A bacterial DUF1330 protein and a helical minibinder: reading an interface one variant at a time

The target is a DUF1330 domain-containing protein from Bacteria, and the sequence shown may be one domain of it. The surface covered by the binder was mostly helical. One stretch ran from Tyr69 through Pro72, Gln75, Gln76 and Gln79 to His80, His82 and Asn83, offering a proline, several polar side chains and an acidic residue, Glu70. Beside it lay strand residues Glu10, Lys11, Ile86, Tyr87 and Arg88, so the surface also held charges of both signs.

Everything said here about structure and binding comes from computational prediction, not from experiment.

Target sequence: MPAYIVFMREKTLDPSELETYWEKVKGTLDGHQLKVLAAYGKHLTLEGPAVEGVVIAEFPTFAEASDWYESPAYQQAAQHRHNGAIYRGLIVEGL

Starting binder sequence: SLKEELLKIVWKQIRKLNRMTQAFRREFVEDEEKAELIKAIAKLVEKTIGKAIEIEEAKEEDIEKPLKEALAGLIEIEELLKKVAQ

Predicted complex (target, then binder):
Amino acid sequence: MPAYIVFMREKTLDPSELETYWEKVKGTLDGHQLKVLAAYGKHLTLEGPAVEGVVIAEFPTFAEASDWYESPAYQQAAQHRHNGAIYRGLIVEGL
Amino acid sequence: SLKEELLKIVWKQIRKLNRMTQAFRREFVEDEEKAELIKAIAKLVEKTIGKAIEIEEAKEEDIEKPLKEALAGLIEIEELLKKVAQ
Repeated sequence: MPAYIVFMREKTLDPSELETYWEKVKGTLDGHQLKVLAAYGKHLTLEGPAVEGVVIAEFPTFAEASDWYESPAYQQAAQHRHNGAIYRGLIVEGL
Repeated sequence: SLKEELLKIVWKQIRKLNRMTQAFRREFVEDEEKAELIKAIAKLVEKTIGKAIEIEEAKEEDIEKPLKEALAGLIEIEELLKKVAQ
């Protein structure tokens, strides 16, 4: 069963840190199978507080999504994402 | 191996404390004093991640120094998070 990582950006704090994150996250993808399904495209908040944008990435399994997120390379890059913006993030199993 | 088991413990704690740090960043975004403390905590988290990566890349016989520094970082991060929570 596939799995999806969903990152919702709630509030940008430091755009330059986000740019650093986007540069560094590319190198974290080596050795991981993922498909970006959405990356800050058009969105509409239907319920609850508005968000600035959404990223959705598909992985072959929940374990592989978790392995990427927990990888040392990603955790190091992710600190720039944390410094740059407030996000809500989760992994969800697909059908 | 002992190195692999110690790394699992260190990474588990890093992820826990980093998650708490980001939750507080959201909660206290408008609290100037707490936001500044959270920035300092975030720098310690980044440094501690760097030490965990040093352990990852080191031979088992060479892990003592970066391990001590990572553990000290984790203790300090947790103490500062308790201050934010008060």

The 86-residue binder met this surface with its first two helices and the loop between them. On helix 1, Trp11 packed on the target's Pro72 and Gln75, while Arg15, Asn18, Gln22, Arg25 and Arg26 supplied mostly polar and charged contacts. Glu30, in the loop, paired with the target's Lys11. On helix 2, Ile49 and Ile53 packed against the target's glutamines. This was the first parent sequence, and each variant below was compared with the parent sequence of its moment.

The first variant carried tyrosine in place of Arg15, valine in place of Glu46 and methionine in place of Ile53. It was predicted to impair binding severely, so the parent sequence stayed. Arg15, on helix 1, had formed a salt bridge with the target's Glu70; Tyr15 instead hydrogen-bonded to the backbone of Glu70 and packed on Glu70 and Gln75. On helix 2, Val46 packed on Gln79, and Met53 touched Pro72 where Ile53 had touched Gln76. Losing the positive charge opposite Glu70 may have contributed, but the three replacements were not separated.

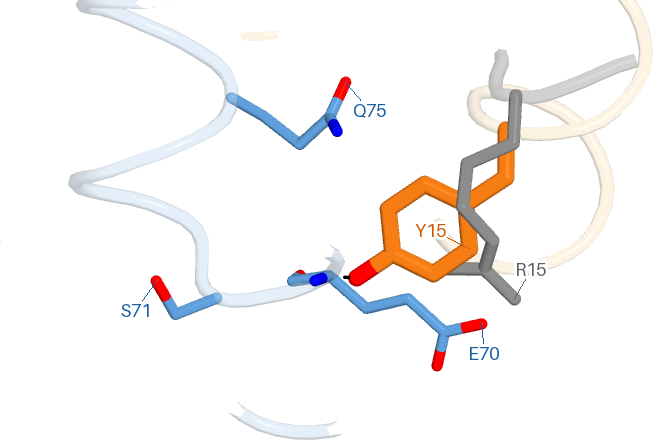
Tyrosine in place of Arg15, with the old side chain in gray, the new one in orange and the target's Glu70, Ser71 and Gln75 in blue. Dashes in these pictures mark polar contacts in a single prediction; the text goes by what most predictions agree on, which may be fewer bonds.

Next came glycine in place of Ala42, tyrosine in place of Ile53 and arginine in place of Glu56, all on helix 2. The combination was predicted to be highly damaging and was not kept. Yet Tyr53 and Arg56 both packed on the target's Pro72, and the unchanged Glu46 gained contacts with Gln79 and His80. Position 42 stayed at the margin of Asn83, and Arg15 lost its packing on Glu70. These contacts do not explain so large a loss; glycine's tendency to loosen a helix is one possibility.

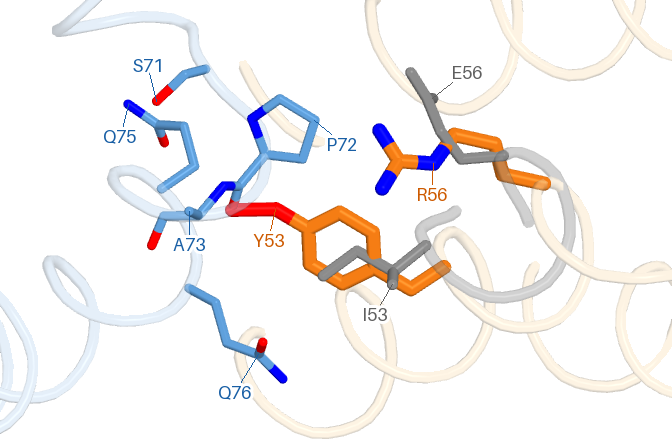
Tyrosine in place of Ile53 and arginine in place of Glu56, near the target's Ser71, Pro72, Ala73, Gln75 and Gln76.

Another variant had glutamine in place of Asn18, arginine in place of Glu30 and tryptophan in place of Glu46. Binding was predicted to be greatly impaired, and the parent sequence was unchanged. On helix 1, Asn18 had hydrogen-bonded to the target's His82; Gln18 bonded to Gln75 and Gln79 and packed on His82. Trp46 packed on Gln79 and His80. In the loop, however, Glu30 gave up its salt bridge with Lys11 for an arginine of the same charge as that lysine. Repulsion there is a plausible part of the loss, though not an isolated one.

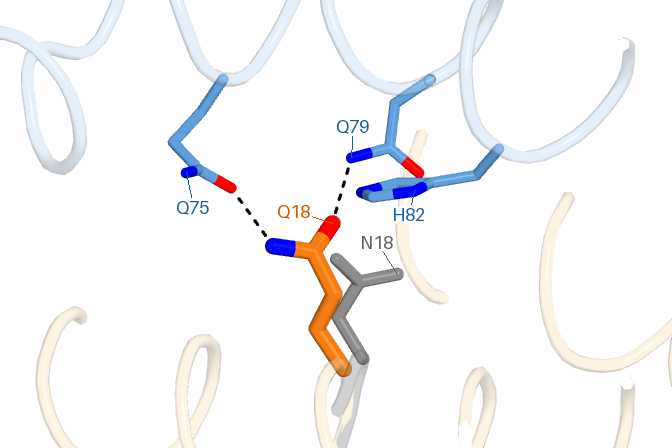
Glutamine in place of Asn18, with the target's Gln75, Gln79 and His82.

A pair of replacements followed: glutamate in place of Arg26 and histidine in place of Glu46. This variant was predicted to impair binding, and it was set aside. Arg26, near the end of helix 1, had formed a salt bridge with the target's Glu10 and hydrogen-bonded to the backbone of Tyr87, despite lying near Arg88. Glu26 reversed the pattern, pairing with Arg88 but facing Glu10 with like charge, and the bond to Tyr87 was gone. His46 packed on Gln79 and His80. The new charge clash with Glu10 may have outweighed the new salt bridge.

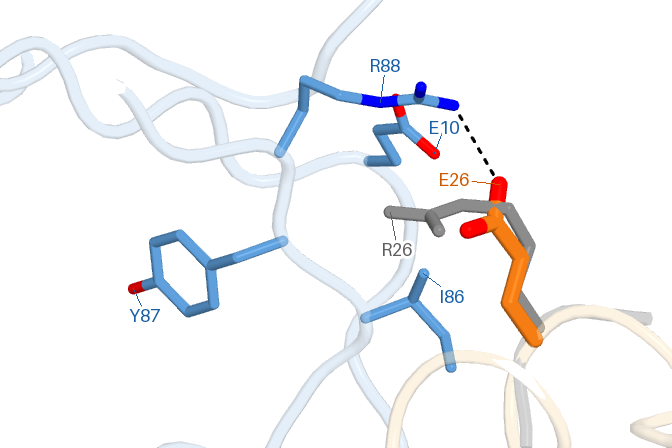
Glutamate in place of Arg26, with the target's Glu10, Ile86, Tyr87 and Arg88.

The following variant placed isoleucine at Lys16, proline at Glu32 and serine at Ala42. It was predicted to improve binding, and all three replacements passed into a new parent sequence. Positions 16 and 32 made no steady contact with the target before or after. On helix 2, Ser42 hydrogen-bonded to Gln79, where Ala42 had only lain near Asn83. Asn18 switched its hydrogen bond from His82 to Gln79, and Arg25 gained packing on His82 and Asn83, while Trp11 and Arg15 lost some packing. Serine's added polarity suits a neighborhood rich in polar side chains, but the gain belongs to the set of three.

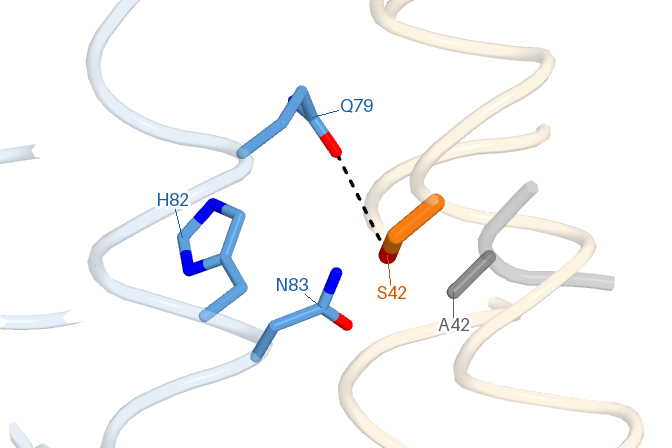
Serine in place of Ala42, with the target's Gln79, His82 and Asn83.

Against this parent sequence, a variant was tried with tyrosine in place of Asn18, asparagine in place of Glu46 and arginine in place of Glu56. It was predicted to be highly damaging and was dropped. In the parent sequence, Asn18 hydrogen-bonded to the target's Gln79, and Glu46 touched Gln76, Gln79 and His80, with a hydrogen bond to His80. Glu56 lay only near Pro72. The variant could not be placed on the target with confidence, so no new contacts can be read. Tyrosine's greater bulk at position 18 may have been hard to accommodate, but this remains a guess.

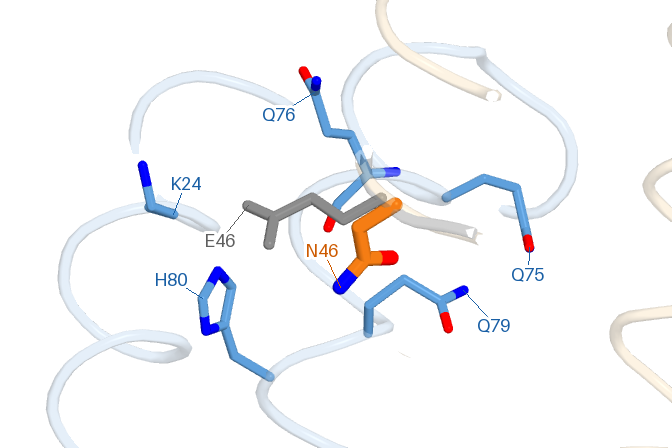
Asparagine in place of Glu46, laid onto the earlier design's pose beside the target's Lys24, Gln75, Gln76, Gln79 and His80.

Then glutamine took the place of Arg25 and valine that of Glu30. The pair was predicted to impair binding severely, leaving the parent sequence as it was. On helix 1, Arg25 had packed on the target's Leu13, His82, Asn83 and Ile86 and hydrogen-bonded to Asn83 and to the backbone of His82. Gln25 kept only the contacts with His82. Val30 had no steady contact, so the salt bridge with Lys11 was lost. New contacts from Gln22, Val29 and Ser42 did not compensate in the prediction. Both replacements removed a charge, which may explain the loss, though not how it was shared.

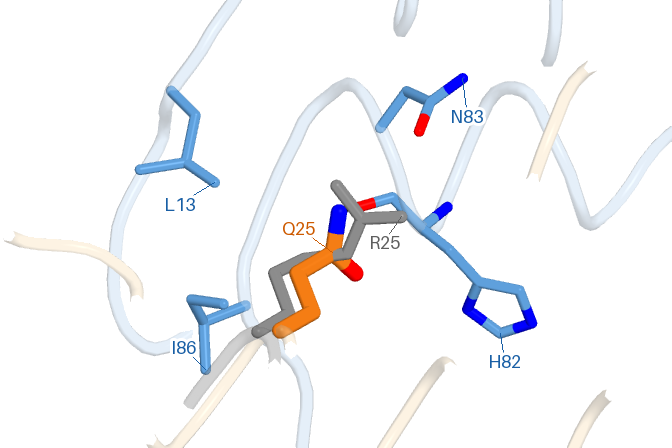
Glutamine in place of Arg25, with the target's Leu13, His82, Asn83 and Ile86.

Three helix 2 positions changed in the next variant: leucine in place of Ile38, aspartate in place of Glu46 and glutamine in place of Glu56. The result was predicted to be damaging, and none was retained. Leu38, like Ile38, lay only at the margin of the target's Asn83, and Gln56 made no steady contact. Asp46 still touched Gln76, with hydrogen bonds from both its backbone and its side chain, but lost Gln79 and His80. Aspartate has the same charge as glutamate on a shorter side chain, so reduced reach is a reasonable inference.

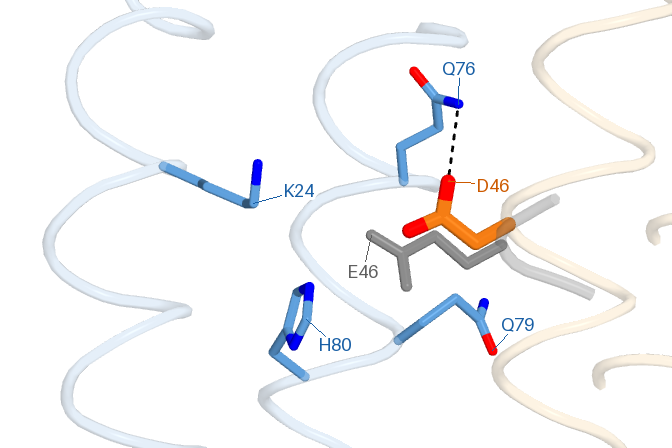
Aspartate in place of Glu46, with the target's Lys24, Gln76, Gln79 and His80.

A variant altering three charged positions had glutamate in place of Arg15, lysine in place of Arg26 and arginine in place of Glu30. It was predicted to be severely damaging and was not adopted. The parent sequence had Arg15 at the edge of the target's Glu70, Arg26 bonded to Glu10 and the backbone of Tyr87, and Glu30 paired with Lys11. No trustworthy placement emerged for the variant. Lys26 preserved its charge, but Glu15 and Arg30 would have put like charges near Glu70 and Lys11, a likely though unproven source of trouble.

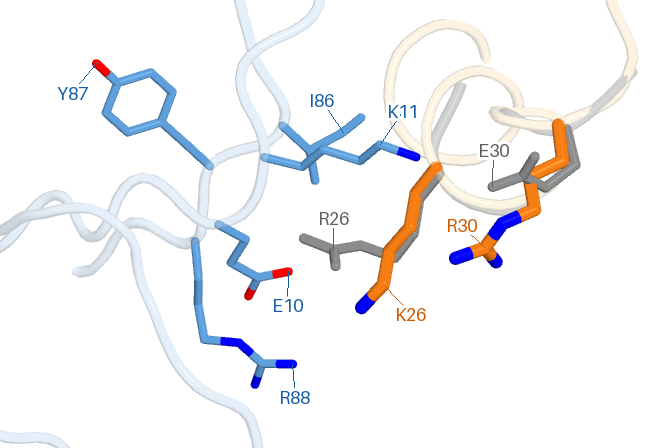
Lysine in place of Arg26 and arginine in place of Glu30, laid onto the earlier design's pose beside the target's Glu10, Lys11, Ile86, Tyr87 and Arg88.

Aromatic side chains were introduced next: histidine in place of Gln22, and tyrosine in place of both Ile49 and Ile53. Binding was predicted to be greatly impaired, and the parent sequence stood. The contacts alone would not have suggested this. His22 both hydrogen-bonded to and packed on the target's His82, Tyr49 added Pro72 to its contacts with Gln75 and Gln76, and Tyr53 added Ala73 to Pro72. Even Arg19 gained a salt bridge with Glu70. The extra bulk of two tyrosines may have carried a cost that a contact tally does not show.

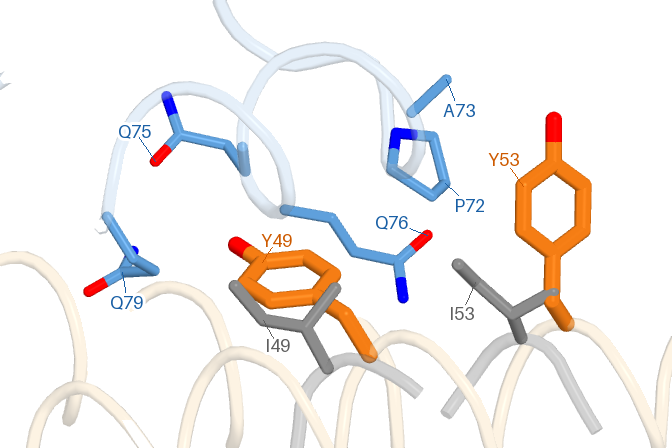
Tyrosine in place of Ile49 and of Ile53, with the target's Pro72, Ala73, Gln75, Gln76 and Gln79.

The next variant had glutamine in place of Leu37, arginine in place of Lys39 and threonine in place of Glu46. It was predicted to be advantageous, and these three replacements joined the parent sequence. Neither Gln37 nor Arg39 made steady contact with the target in this model. Thr46 hydrogen-bonded to Gln79 but gave up Glu46's contacts with Gln76 and His80. Elsewhere, Trp11, Arg15 and Arg26 gained packing, while Arg25 and Ile49 lost some. This mixed exchange does not account for the improvement, and no single replacement can be credited.

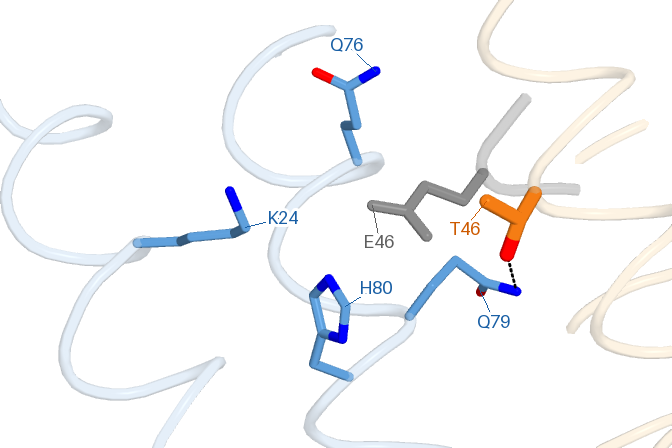
Threonine in place of Glu46, with the target's Lys24, Gln76, Gln79 and His80.

Phenylalanine in place of Trp11, valine in place of Arg25 and histidine in place of Ile53 were then combined. The variant was predicted to be highly damaging and was discarded. Before the change, Trp11 packed on the target's Pro72 and Gln75, Arg25 hydrogen-bonded to Asn83 and the backbone of His82, and Ile53 packed on Pro72 and Gln76. The altered binder had no reliable predicted placement. Valine's side chain cannot form hydrogen bonds like those of Arg25, which may have mattered, but the three effects are inseparable.

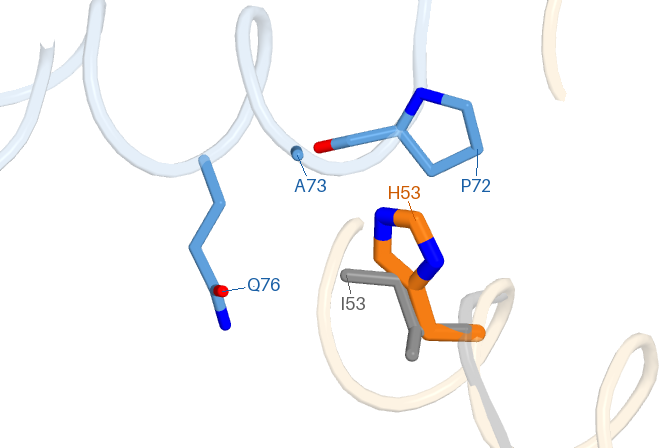
Histidine in place of Ile53, laid onto the earlier design's pose beside the target's Pro72, Ala73 and Gln76.

A further variant put lysine in place of Glu33, glutamate in place of Thr46 and isoleucine in place of Ala70. It was predicted to impair binding severely, so threonine remained at position 46. Position 33 on helix 2 and position 70 on helix 3 had no steady target contact either way. Glu46 came near Gln79, His80 and Asn83 without settling on any of them, and Thr46's hydrogen bond to Gln79 was lost. Contacts from Trp11 to Gln75 and from the backbone of Ser42 to Gln79 also disappeared. The interface was thinner, but its contacts do not show which replacement was responsible.

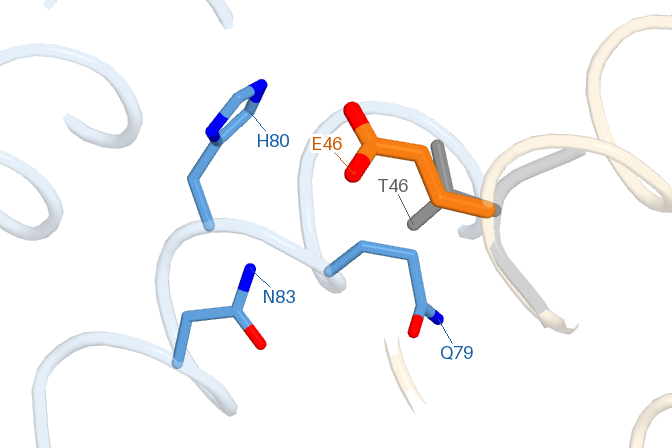
Glutamate in place of Thr46, with the target's Gln79, His80 and Asn83.

Glutamine in place of Asn18 then returned, joined by glycine in place of Arg25 and glutamine in place of Ile53. This combination was predicted to be strongly damaging, and the parent sequence was kept. Gln18 again reached the target's Gln75 and Gln79 and packed on His82. Gly25, however, lay only near Ile86, with the hydrogen bonds to Asn83 and the backbone of His82 gone, and Gln53 kept Gln76 but lost Pro72. Glycine has no side chain to replace arginine's contacts, which probably contributed to the loss.

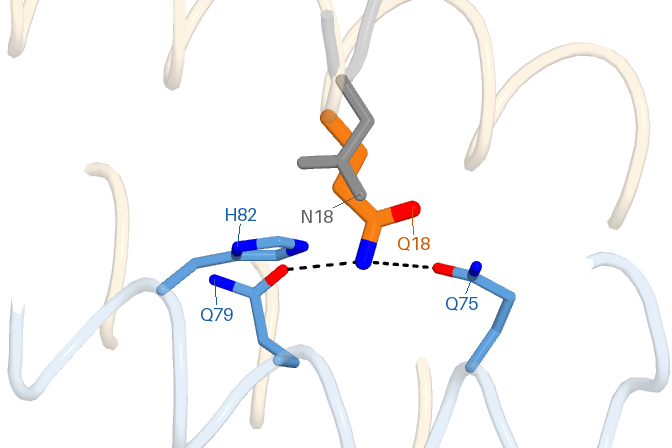
Glutamine in place of Asn18, with the target's Gln75, Gln79 and His82.

Methionine in place of Gln22, glycine in place of Val29 and lysine in place of Glu56 made up the next variant. The set was predicted to be tolerated, with no clear change in binding, and the parent sequence was left as it was. Met22 packed on the target's His82 much as Gln22 had. Gly29, in the loop, lost Val29's packing on Lys11, and Lys56 made no steady contact. Arg15 gained contacts with Gln75, while Ser42, Thr46 and Ile49 each lost one with Gln79. Methionine's flexible, nonpolar side chain can plausibly pack on a histidine ring as glutamine did.

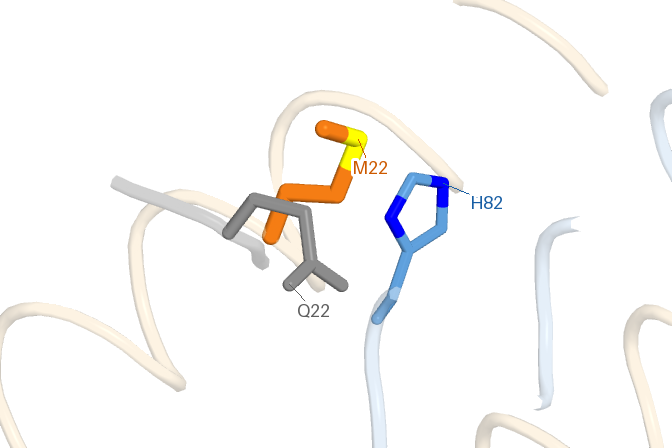
Methionine in place of Gln22, with the target's His82.

Glutamate in place of Thr46 was tried again, this time with tyrosine in place of Ala52. The variant was predicted to improve binding, and both replacements were carried forward. Glu46 regained its packing on Gln76, Gln79 and His80, its backbone hydrogen bond to Gln76 and its hydrogen bond to His80. Tyr52, on helix 2, packed on Pro72, where Ala52 had made no steady contact. An aromatic ring beside a proline is a favorable nonpolar pairing and may have helped. Since glutamate at 46 had failed in different company, its effect appears to depend on context.

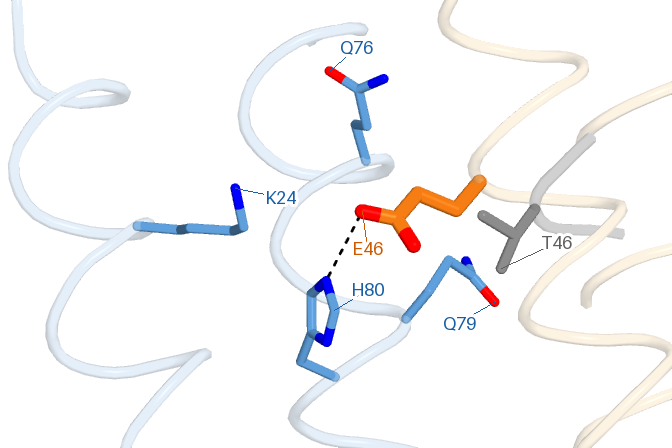
Glutamate in place of Thr46, with the target's Lys24, Gln76, Gln79 and His80.

That variant was the best design overall, predicted to bind far better than the starting binder. It kept Ile16, Pro32, Gln37, Arg39, Ser42 and Tyr52, with position 46 back to its original glutamate. Its interface was confidently predicted, and Arg39 now formed a salt bridge with the target's Asp14 and hydrogen-bonded to the backbone of Asn83.

Final binder sequence: SLKEELLKIVWKQIRILNRMTQAFRREFVEDPEKAEQIRAISKLVEKTIGKYIEIEEAKEEDIEKPLKEALAGLIEIEELLKKVAQ

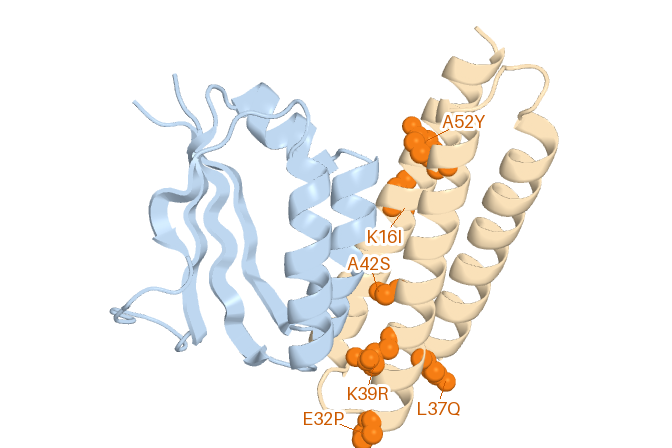
The whole final complex, with the target in pale blue, the binder in pale orange and the side chains that differ from the start as orange spheres.

What this target wants, as far as the predictions go, is a binder whose charges match its own. They favor arginine at binder positions 15 and 26, facing Glu70 and Glu10, and glutamate at 30, facing Lys11. Every variant that changed one of these was predicted to be worse, though always alongside other replacements. Arg25 deserves the same care: glutamine, valine and glycine all appeared in failing combinations, and each gave up some or all of arginine's contacts around His82 and Asn83.

Along the glutamine-rich helix, the predictions favor compact polar side chains at 18 and 42, where asparagine and serine reached Gln79. Glutamate suited position 46 in the final setting, and threonine served in an earlier one, so that position should be judged together with its neighbors. Near Pro72, they favor nonpolar or aromatic packing from Trp11, Ile49, Tyr52 and Ile53. Aromatic bulk is not interchangeable between positions, however: tyrosine accompanied a gain at 52 but losses at 49 and 53. Position 22 appears more forgiving, since methionine was tolerated there.

The choices to avoid are like charges facing Glu70, Glu10 or Lys11, and the loss of Arg25's side chain. It is also unwise to trust added contacts alone, because several variants gained them and were still predicted to bind worse.